The target is a bacterial single-stranded DNA-binding protein.

Target sequence: MSSLNKAQVIGRLGKDPELNKTDSGSSVVNFSVATAERYRTEEGKKGEVTDWHQIKVWGGLAENCNQYLSKGSLVYVEGKMKTNKWEDDKGTTRYSTHVKAETVEFLSPKETAATEQE

Starting minibinder sequence: SSPPEREAERIYRHPRRIVRDLQRELGGDLGRAIRRGSSPRRIAAHAARFGAINRVARRFAATEREVRRLIREAQQ

The two are predicted to dock like this:
């Protein structure tokens, strides 16, 4: 049986990435990416929904993300949906889902435009 | 069942449109930087971004081919 697990997201960062190291010394970065979708209500009004996608990046790619990305950067992220499961201090099972990035492309036209005037 | 080519094309019509719009924007930024005589460093930065969106286009195309293959296999 074949299966596919692929996430592809284009959007902007909501805040600067945070670079961390694991106990083993591996680099990891986490950041969120906003996507917006427009819709119409039954009354014909236009609206917009913003979704925040949690991105996790490992190793050298994580270091590059930390160096080149900042709040408002436009990025393309491709990877796999991953869900972590754990129990908290009260014994409650917790879940979180993120995209484990395999490819990140840096698309930041607006920052360049402002800098370019200098 | 619908032909795999038609189903994959339909799914990727919207992402393809988004990418085309970004290609136009970032390619325009590069063209304007060149015409203005911007520094080589700034032109290179614009070119890198234009290269990046063109790589994104190729990633979507590759995924569309994979989806078409998987749909075809599921219909067998």
């Amino acid at each position: 049986m074949s299966s596919l697990n692929k996430a592809q997201v284009i959007g902007r960062l909501g805040k600067d990435p945070e670079l961390n190291k694991t106990d083993s010394g591996s680099s990891v970065v986490n950041f969120s990416v906003a996507t917006a979708e427009r819709y119409r209500t039954e009354e014909g009004k236009k609206g917009e929904v913003t979704d925040w996608h949690q991105i996790k990046v490992w190793g050298g790619l994580a270091e590059n993300c930390n160096q080149y990305l900042s709040k408002g950067s436009l990025v393309y992220v491709e990877g796999k949906m991953k869900t972590n499961k754990w129990e908290d201090d009260k014994g409650t099972t917790r879940y979180s889902t993120h995209v484990k990035a395999e490819t990140v492309e840096f698309l930041s036209p607006k920052e360049t435009a402002a800098t370019e005037q200098e | 069942s619908s032909p795999p080519e038609r189903e994959a094309e339909r799914i990727y019509r919207h992402p393809r449109r988004i990418v085309r719009d970004l290609q136009r924007e970032l390619g325009g930024d590069l063209g304007r930087a060149i015409r203005r005589g911007s520094s080589p460093r700034r032109i290179a930065a614009h070119a890198a971004r234009f290269g990046a969106i063109n790589r994104v286009a190729r990633r979507f195309a590759a995924t569309e081919r994979e989806v078409r293959r998987l749909i075809r296999e599921a219909q067998q």

All structures and effects on binding described here are computed rather than measured, so they may be mistaken.

## Variant 1: position 56

The binder gets leucine in place of Val56, a helix 2 residue that rests against the target's Tyr76 and Glu105. This substitution is expected to lower affinity sharply. The model no longer places the binder reliably, so there are no new contacts to inspect. Leucine is only one carbon larger, but it reaches farther and branches differently, which suggests the site is particular about shape. Valine stays.

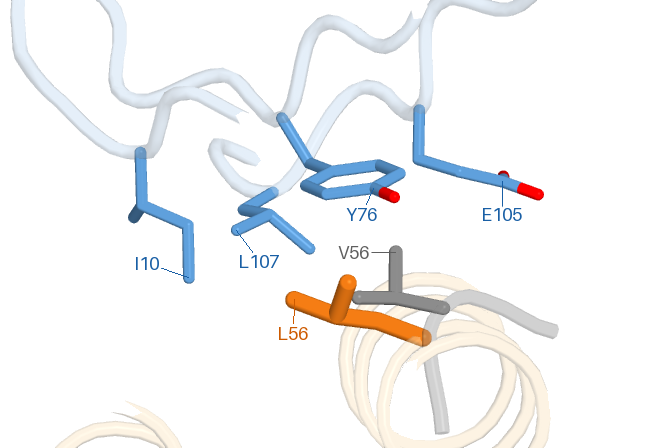
Leucine (orange) in place of binder Val56 (gray), with target Ile10, Tyr76, Glu105 and Leu107 in blue. Each close-up shows one of several predicted models, with close polar atoms joined by dashes; the description keeps to bonds found in a majority of the models.

## Variant 2: position 52

Next is valine in place of Ala52, whose methyl group on helix 2 lies against the target's Glu105. The probable result is a large impairment, and no dependable bound arrangement emerges. Valine may crowd a spot where the helix runs close to the target, and its beta branching also suits helices less well. Alanine is kept.

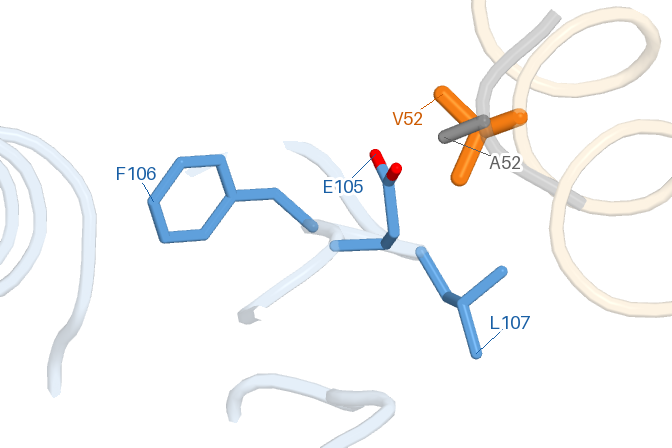
Valine in place of binder Ala52, beside target Glu105, Phe106 and Leu107.

## Variant 3: position 56

This variant has phenylalanine in place of Val56, the binder's contact with target Tyr76 and Glu105. The prediction is that it greatly weakens affinity, and the binder's placement becomes uncertain. An aromatic ring could in principle stack on tyrosine, but together with the leucine result, this points to a lack of room. The starting design remains the best so far.

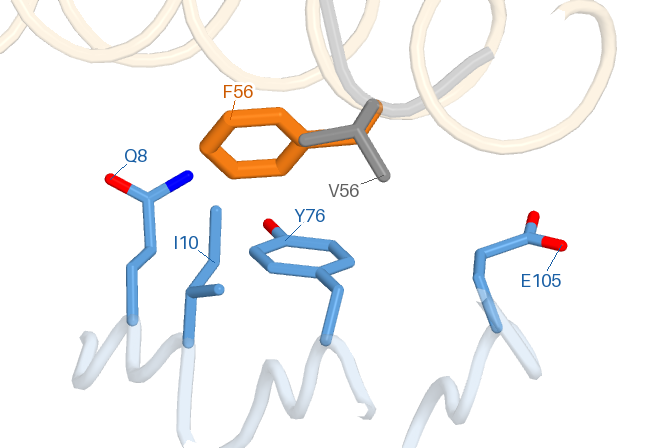
Phenylalanine in place of binder Val56, with target Gln8, Ile10, Tyr76 and Glu105.

## Variant 4: position 21

On helix 1, arginine goes in place of Asp21, which has no lasting contact with the target. Arginine here is expected to raise affinity, and it is carried forward. It makes no consistent contact either, and binder Phe60 loses its touch on target Ile10, so the contacts don't explain the gain. The charge reversal might act through the binder's own fold or through longer-range electrostatics.

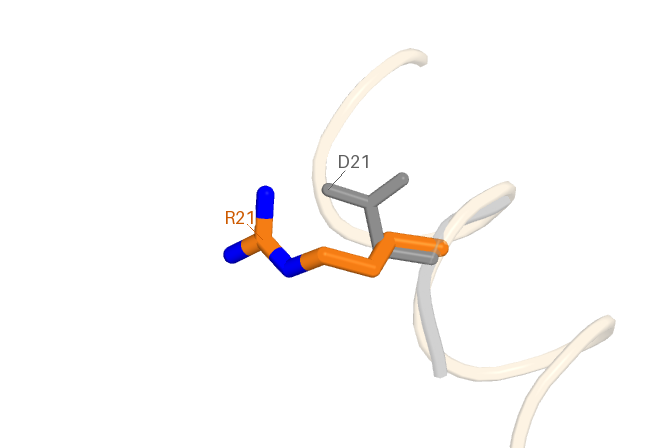
Arginine in place of binder Asp21, with no target residue near enough to show.

## Variant 5: position 15

Here the substitution is glutamine in place of Pro15, another helix 1 residue without a stable target contact. It is a probable improvement and joins Arg21 in the best design so far.

Gln15 does not engage the target, but binder Arg59 now packs against and hydrogen-bonds to target Thr103, and no longer sits near the like charge of target Lys6. Binder Phe60 also regains target Ile10. Proline restricts the backbone and lacks an amide hydrogen, so replacing it may relax helix 1 and let helix 2 seat better.

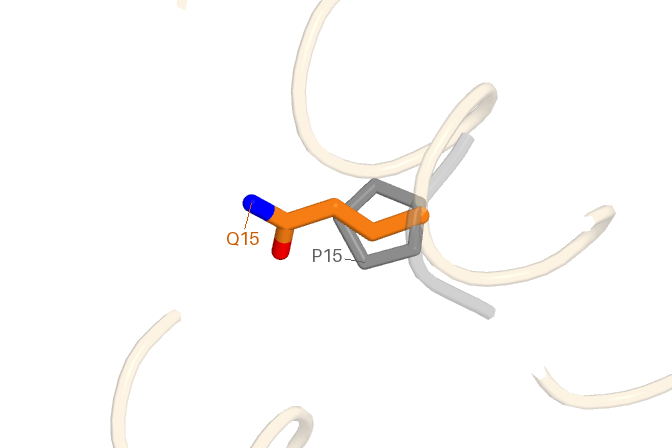
Glutamine in place of binder Pro15, too far from the target for any of its residues to appear.

## Variant 6: position 75

Near the end of helix 2, glutamate goes in place of Gln75, which has no regular partner on the target. The model suggests this leaves affinity about as it is. Glutamate finds no partner either, so its charge presumably faces solvent. The substitution is not kept.

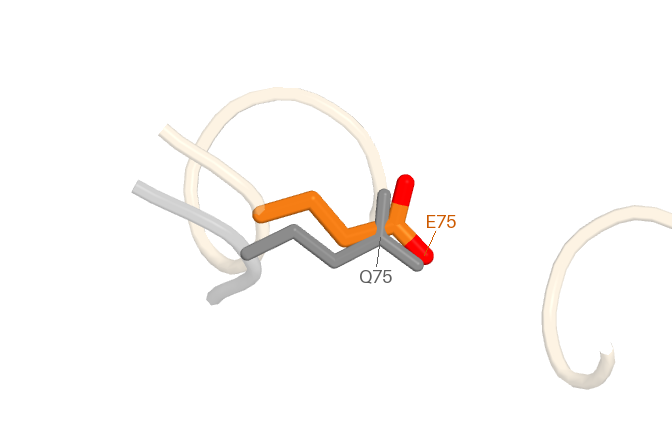
Glutamate in place of binder Gln75, with no target residue in range.

## Variant 7: position 12

Phenylalanine in place of Tyr12 removes a hydroxyl from a helix 1 residue that sits clear of the target. This is expected to leave affinity essentially intact. The new ring also stays out of the interface and can probably do whatever packing tyrosine does within the binder. Tyr12 remains.

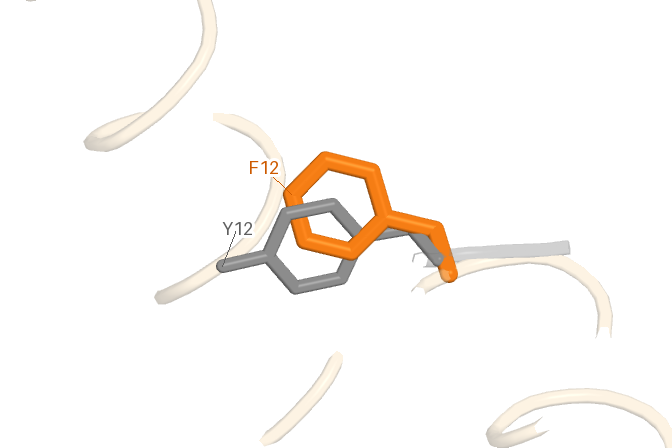
Phenylalanine in place of binder Tyr12, with no target residue close by.

## Variant 8: position 26

This one puts valine in place of Leu26, a helix 1 residue that only grazes target Leu107 in the best design so far. The outcome is a probable impairment. Val26 has no persistent target contact, and nearby binder Leu22 comes away from target Ile10. Leucine may be supporting the local packing in a way that the shorter, less helix-friendly valine cannot, and it is retained.

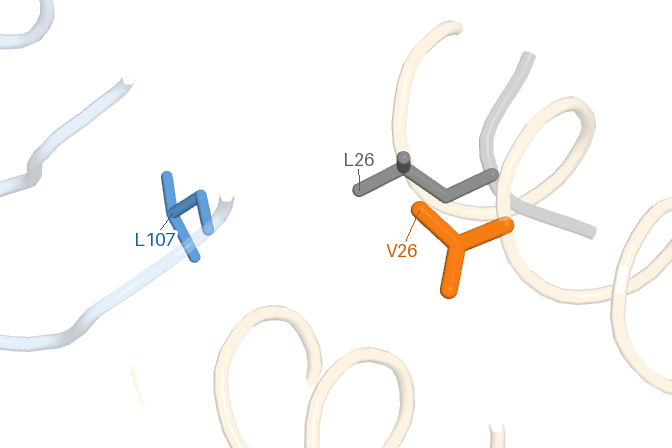
Valine in place of binder Leu26, near target Leu107.

## Variant 9: position 51

In helix 2, alanine goes in place of Gly51, which makes no sustained contact with the target. Predicted affinity stays about where it is, and Ala51 adds no contact. Alanine usually stabilizes a helix relative to glycine, but any such benefit seems too small to matter here. Glycine stays.

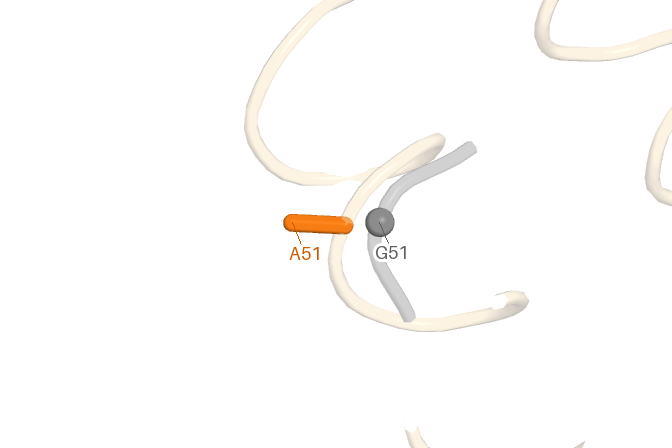
Alanine in place of binder Gly51, with no target residue close enough to draw.

## Variant 10: position 60

Now the binder has tyrosine in place of Phe60, whose ring on helix 2 covers target Gln8, Ile10 and Tyr76. The substitution is expected to preserve affinity without adding to it. Tyr60 holds on to Gln8 and Tyr76 but not Ile10, and its hydroxyl gains no hydrogen bond to the target. The Ile10 contact thus looks dispensable at this position. Phe60 is kept.

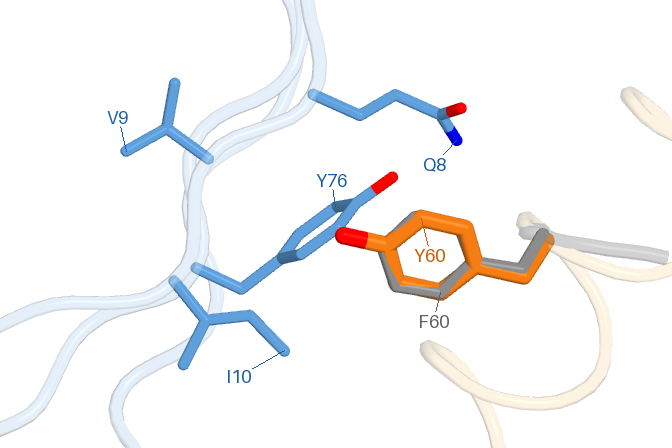
Tyrosine in place of binder Phe60, with target Gln8, Val9, Ile10 and Tyr76.

## Variant 11: position 59

The substitution is aspartate in place of Arg59 on helix 2. The arginine lies against target Tyr76 and Thr103, hydrogen-bonds to Thr103 and forms a salt bridge with target Glu78. A severe impairment is the probable result.

Asp59 still touches Tyr76 and even hydrogen-bonds to it, but it loses Thr103 and brings a negative charge close to Glu78. Trading attraction for repulsion likely costs far more than the new hydrogen bond returns. Arginine stays.

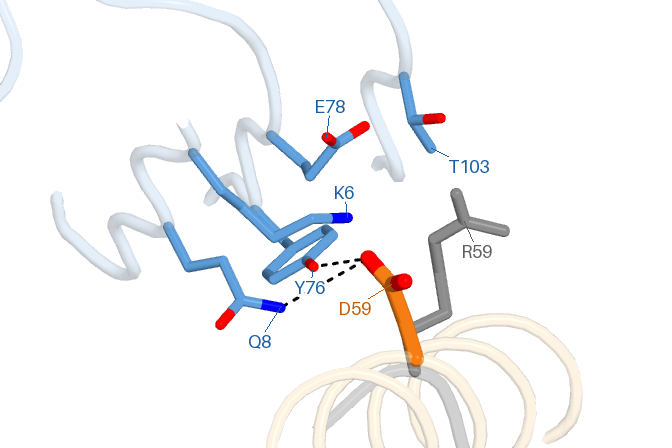
Aspartate in place of binder Arg59, among target Lys6, Gln8, Tyr76, Glu78 and Thr103.

## Variant 12: position 22

On helix 1, phenylalanine goes in place of Leu22, which currently leans on target Ile10. By the prediction, affinity is about unchanged. The ring keeps Ile10 and also reaches target Leu74. The extra hydrophobic contact may be too peripheral to help, or may be offset by the cost of fitting a larger group. Leucine is retained.

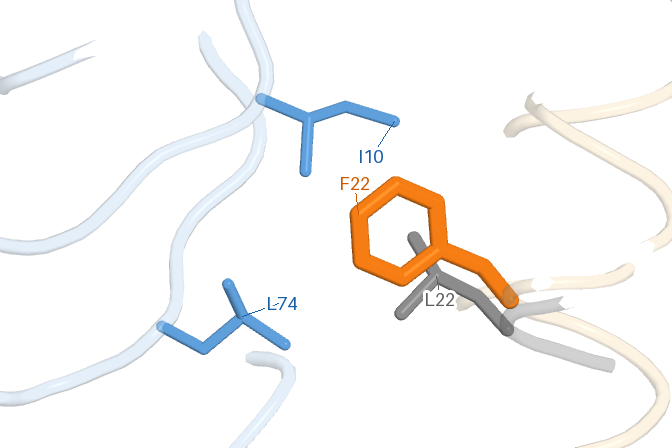
Phenylalanine in place of binder Leu22, next to target Ile10 and Leu74.

## Variant 13: position 49

This variant has alanine in place of Arg49, a helix 2 residue lying along Leu107, Ser108 and Pro109 of a target loop. Alanine is expected to raise affinity, and it becomes part of the best design so far.

Ala49 keeps Leu107 and Pro109 while giving up Ser108. Meanwhile binder Ala45 settles against target Pro109 and Lys110, and binder Arg42 forms a salt bridge with target Glu111. Removing the long side chain plausibly lets the loop lie closer along the helix, so that neighboring residues can contribute.

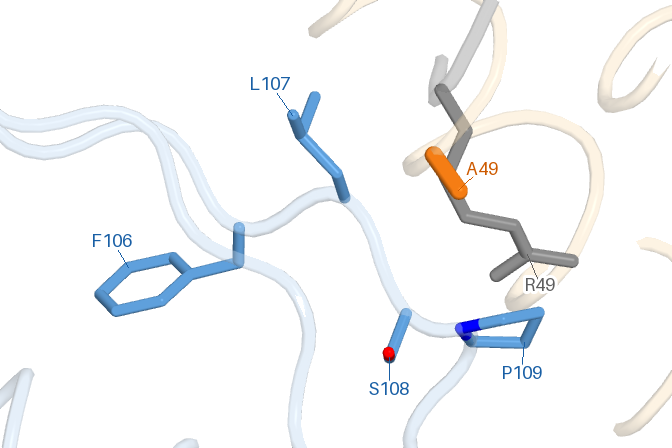
Alanine in place of binder Arg49, with target Phe106, Leu107, Ser108 and Pro109.

## Variant 14: position 22

Phenylalanine in place of Leu22 is now tested in the binder carrying Ala49, where the leucine still touches target Ile10. It is a probable wash. Phe22 again spans target Ile10 and Leu74, and binder Leu26 gains contact with target Leu107. In both backgrounds, more packing from helix 1 brings no clear predicted benefit, so this patch may not be what limits the design. Leu22 stays.

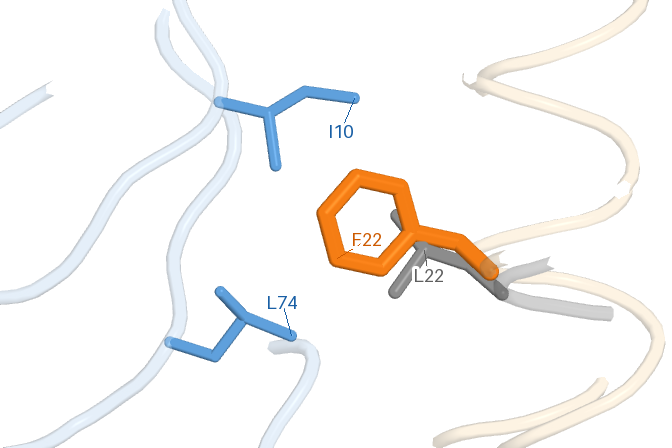
Phenylalanine in place of binder Leu22, shown with target Ile10 and Leu74.

## Variant 15: position 56

Here proline goes in place of Val56, which sits against target Tyr76 and Glu105. The computed effect is much weaker affinity, so valine is kept.

Pro56 touches the same residues, but its surroundings shift. Binder Ala45, Ala49 and Ala52 lose target Lys110, Leu107 and Glu105, respectively. Ala49 picks up target Ser108, and binder Arg59 ends up near the positive charge of target Lys6. Bulk is an unlikely culprit this time. More probably, proline distorts helix 2 and misaligns its binding face.

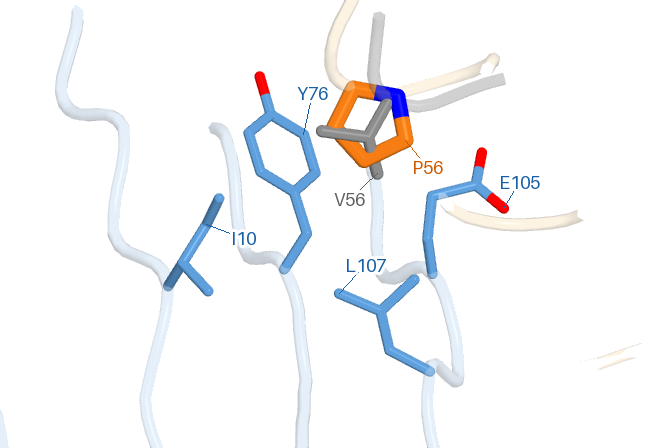
Proline in place of binder Val56, with target Ile10, Tyr76, Glu105 and Leu107.

## Variant 16: position 49

The binder gets proline in place of Ala49, which contacts target Leu107 and Pro109. This is expected to lower affinity substantially. Pro49 keeps both partners and adds target Ser108, but binder Ala45 loses target Pro109 and Lys110, and binder Leu22 loses target Ile10. A compact side chain is apparently useful here only if it also maintains a regular helix. Alanine remains.

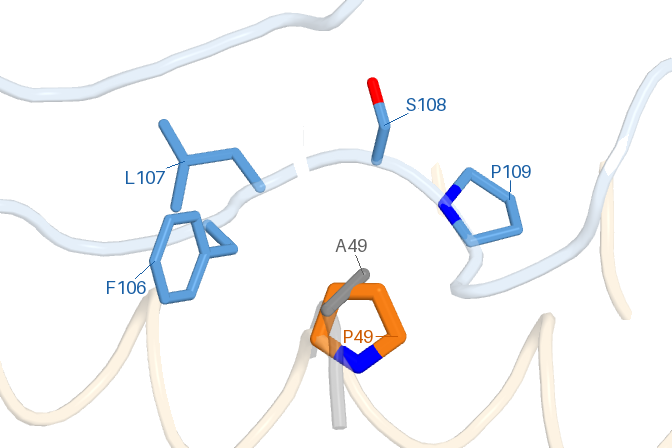
Proline in place of binder Ala49, beside target Phe106, Leu107, Ser108 and Pro109.

## Variant 17: position 60

Leucine in place of Phe60 puts an aliphatic group where the binder's ring meets target Gln8, Ile10 and Tyr76. The probable outcome is little change. Leu60 retains only Gln8, binder Arg42 loses its salt bridge to target Glu111, and binder Ala45 parts from target Lys110. The contacts don't explain why these losses cost so little, though the ring appears not to be essential. The substitution is not adopted.

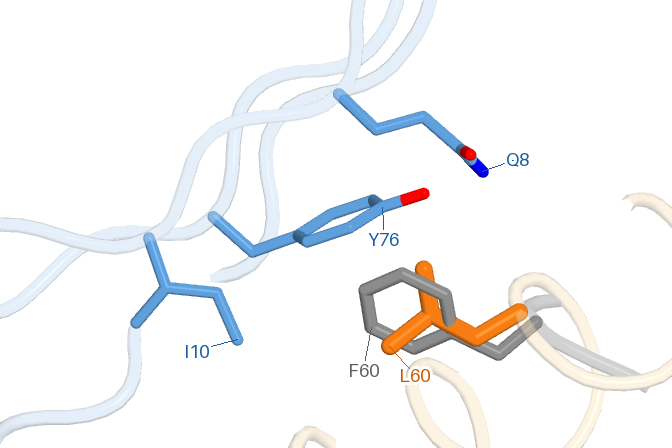
Leucine in place of binder Phe60, with target Gln8, Ile10 and Tyr76.

## Variant 18: position 60

This variant has isoleucine in place of Phe60, the binder residue over target Gln8, Ile10 and Tyr76. As modelled, it leaves affinity roughly as is. Ile60 touches only Tyr76. Since tyrosine, leucine and isoleucine keep different parts of the patch and fare similarly, the site probably accepts a range of sizable, largely hydrophobic side chains. Phenylalanine stays.

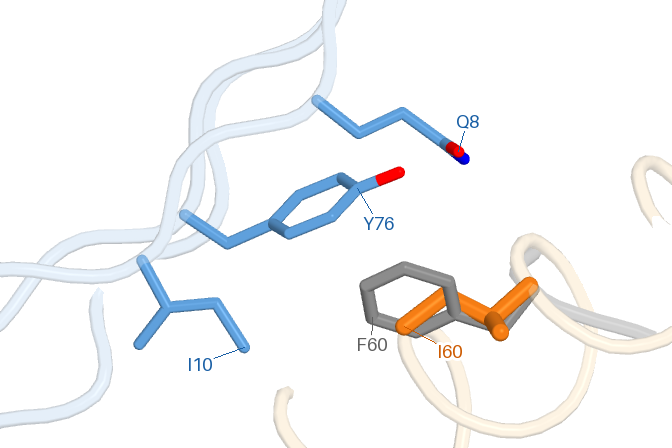
Isoleucine in place of binder Phe60, near target Gln8, Ile10 and Tyr76.

## The best design overall

The best design is variant 13, with glutamine in place of Pro15, arginine in place of Asp21 and alanine in place of Arg49. It is predicted to be far better than the starting binder, and its interface is modelled with confidence.

Final sequence: SSPPEREAERIYRHQRRIVRRLQRELGGDLGRAIRRGSSPRRIAAHAAAFGAINRVARRFAATEREVRRLIREAQQ

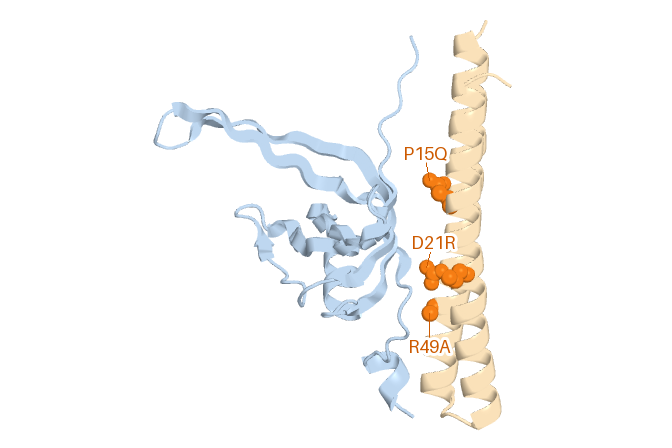
The whole final complex, with the target in pale blue, the binder in pale orange and the substituted Gln15, Arg21 and Ala49 side chains as orange spheres.

## What this target wants from a binder

The predictions favor an unbroken helix 2 lying across the target's strands and the adjoining loop. The most demanding binder positions tested are 52, 56 and 59. They favor a small alanine against target Glu105, a compact valine against target Tyr76 and Glu105, and a long, positive arginine reaching target Glu78 and Thr103. At binder position 49, alanine is preferred, apparently because it and Ala45 can fit closely against the loop around target Pro109.

Other modelled contacts were never varied, so their importance is unknown. These include salt bridges from binder Arg55 and Arg42 to target Glu105 and Glu111, hydrogen bonds from binder Thr63 to target Lys6 and Gln8, and packing of binder Ile53 and Leu70 against target Leu107 and Leu4.

There is more freedom at binder position 60, where phenylalanine, tyrosine, leucine and isoleucine fare alike, and at 22, which takes leucine or phenylalanine. Helix 1 also seems to matter indirectly, as the predictions favor Gln15, Arg21 and Leu26 despite little or no target contact. They argue against extra bulk at 52 or 56, a negative charge at 59, shortening Leu26 to valine, and proline within the binding helix.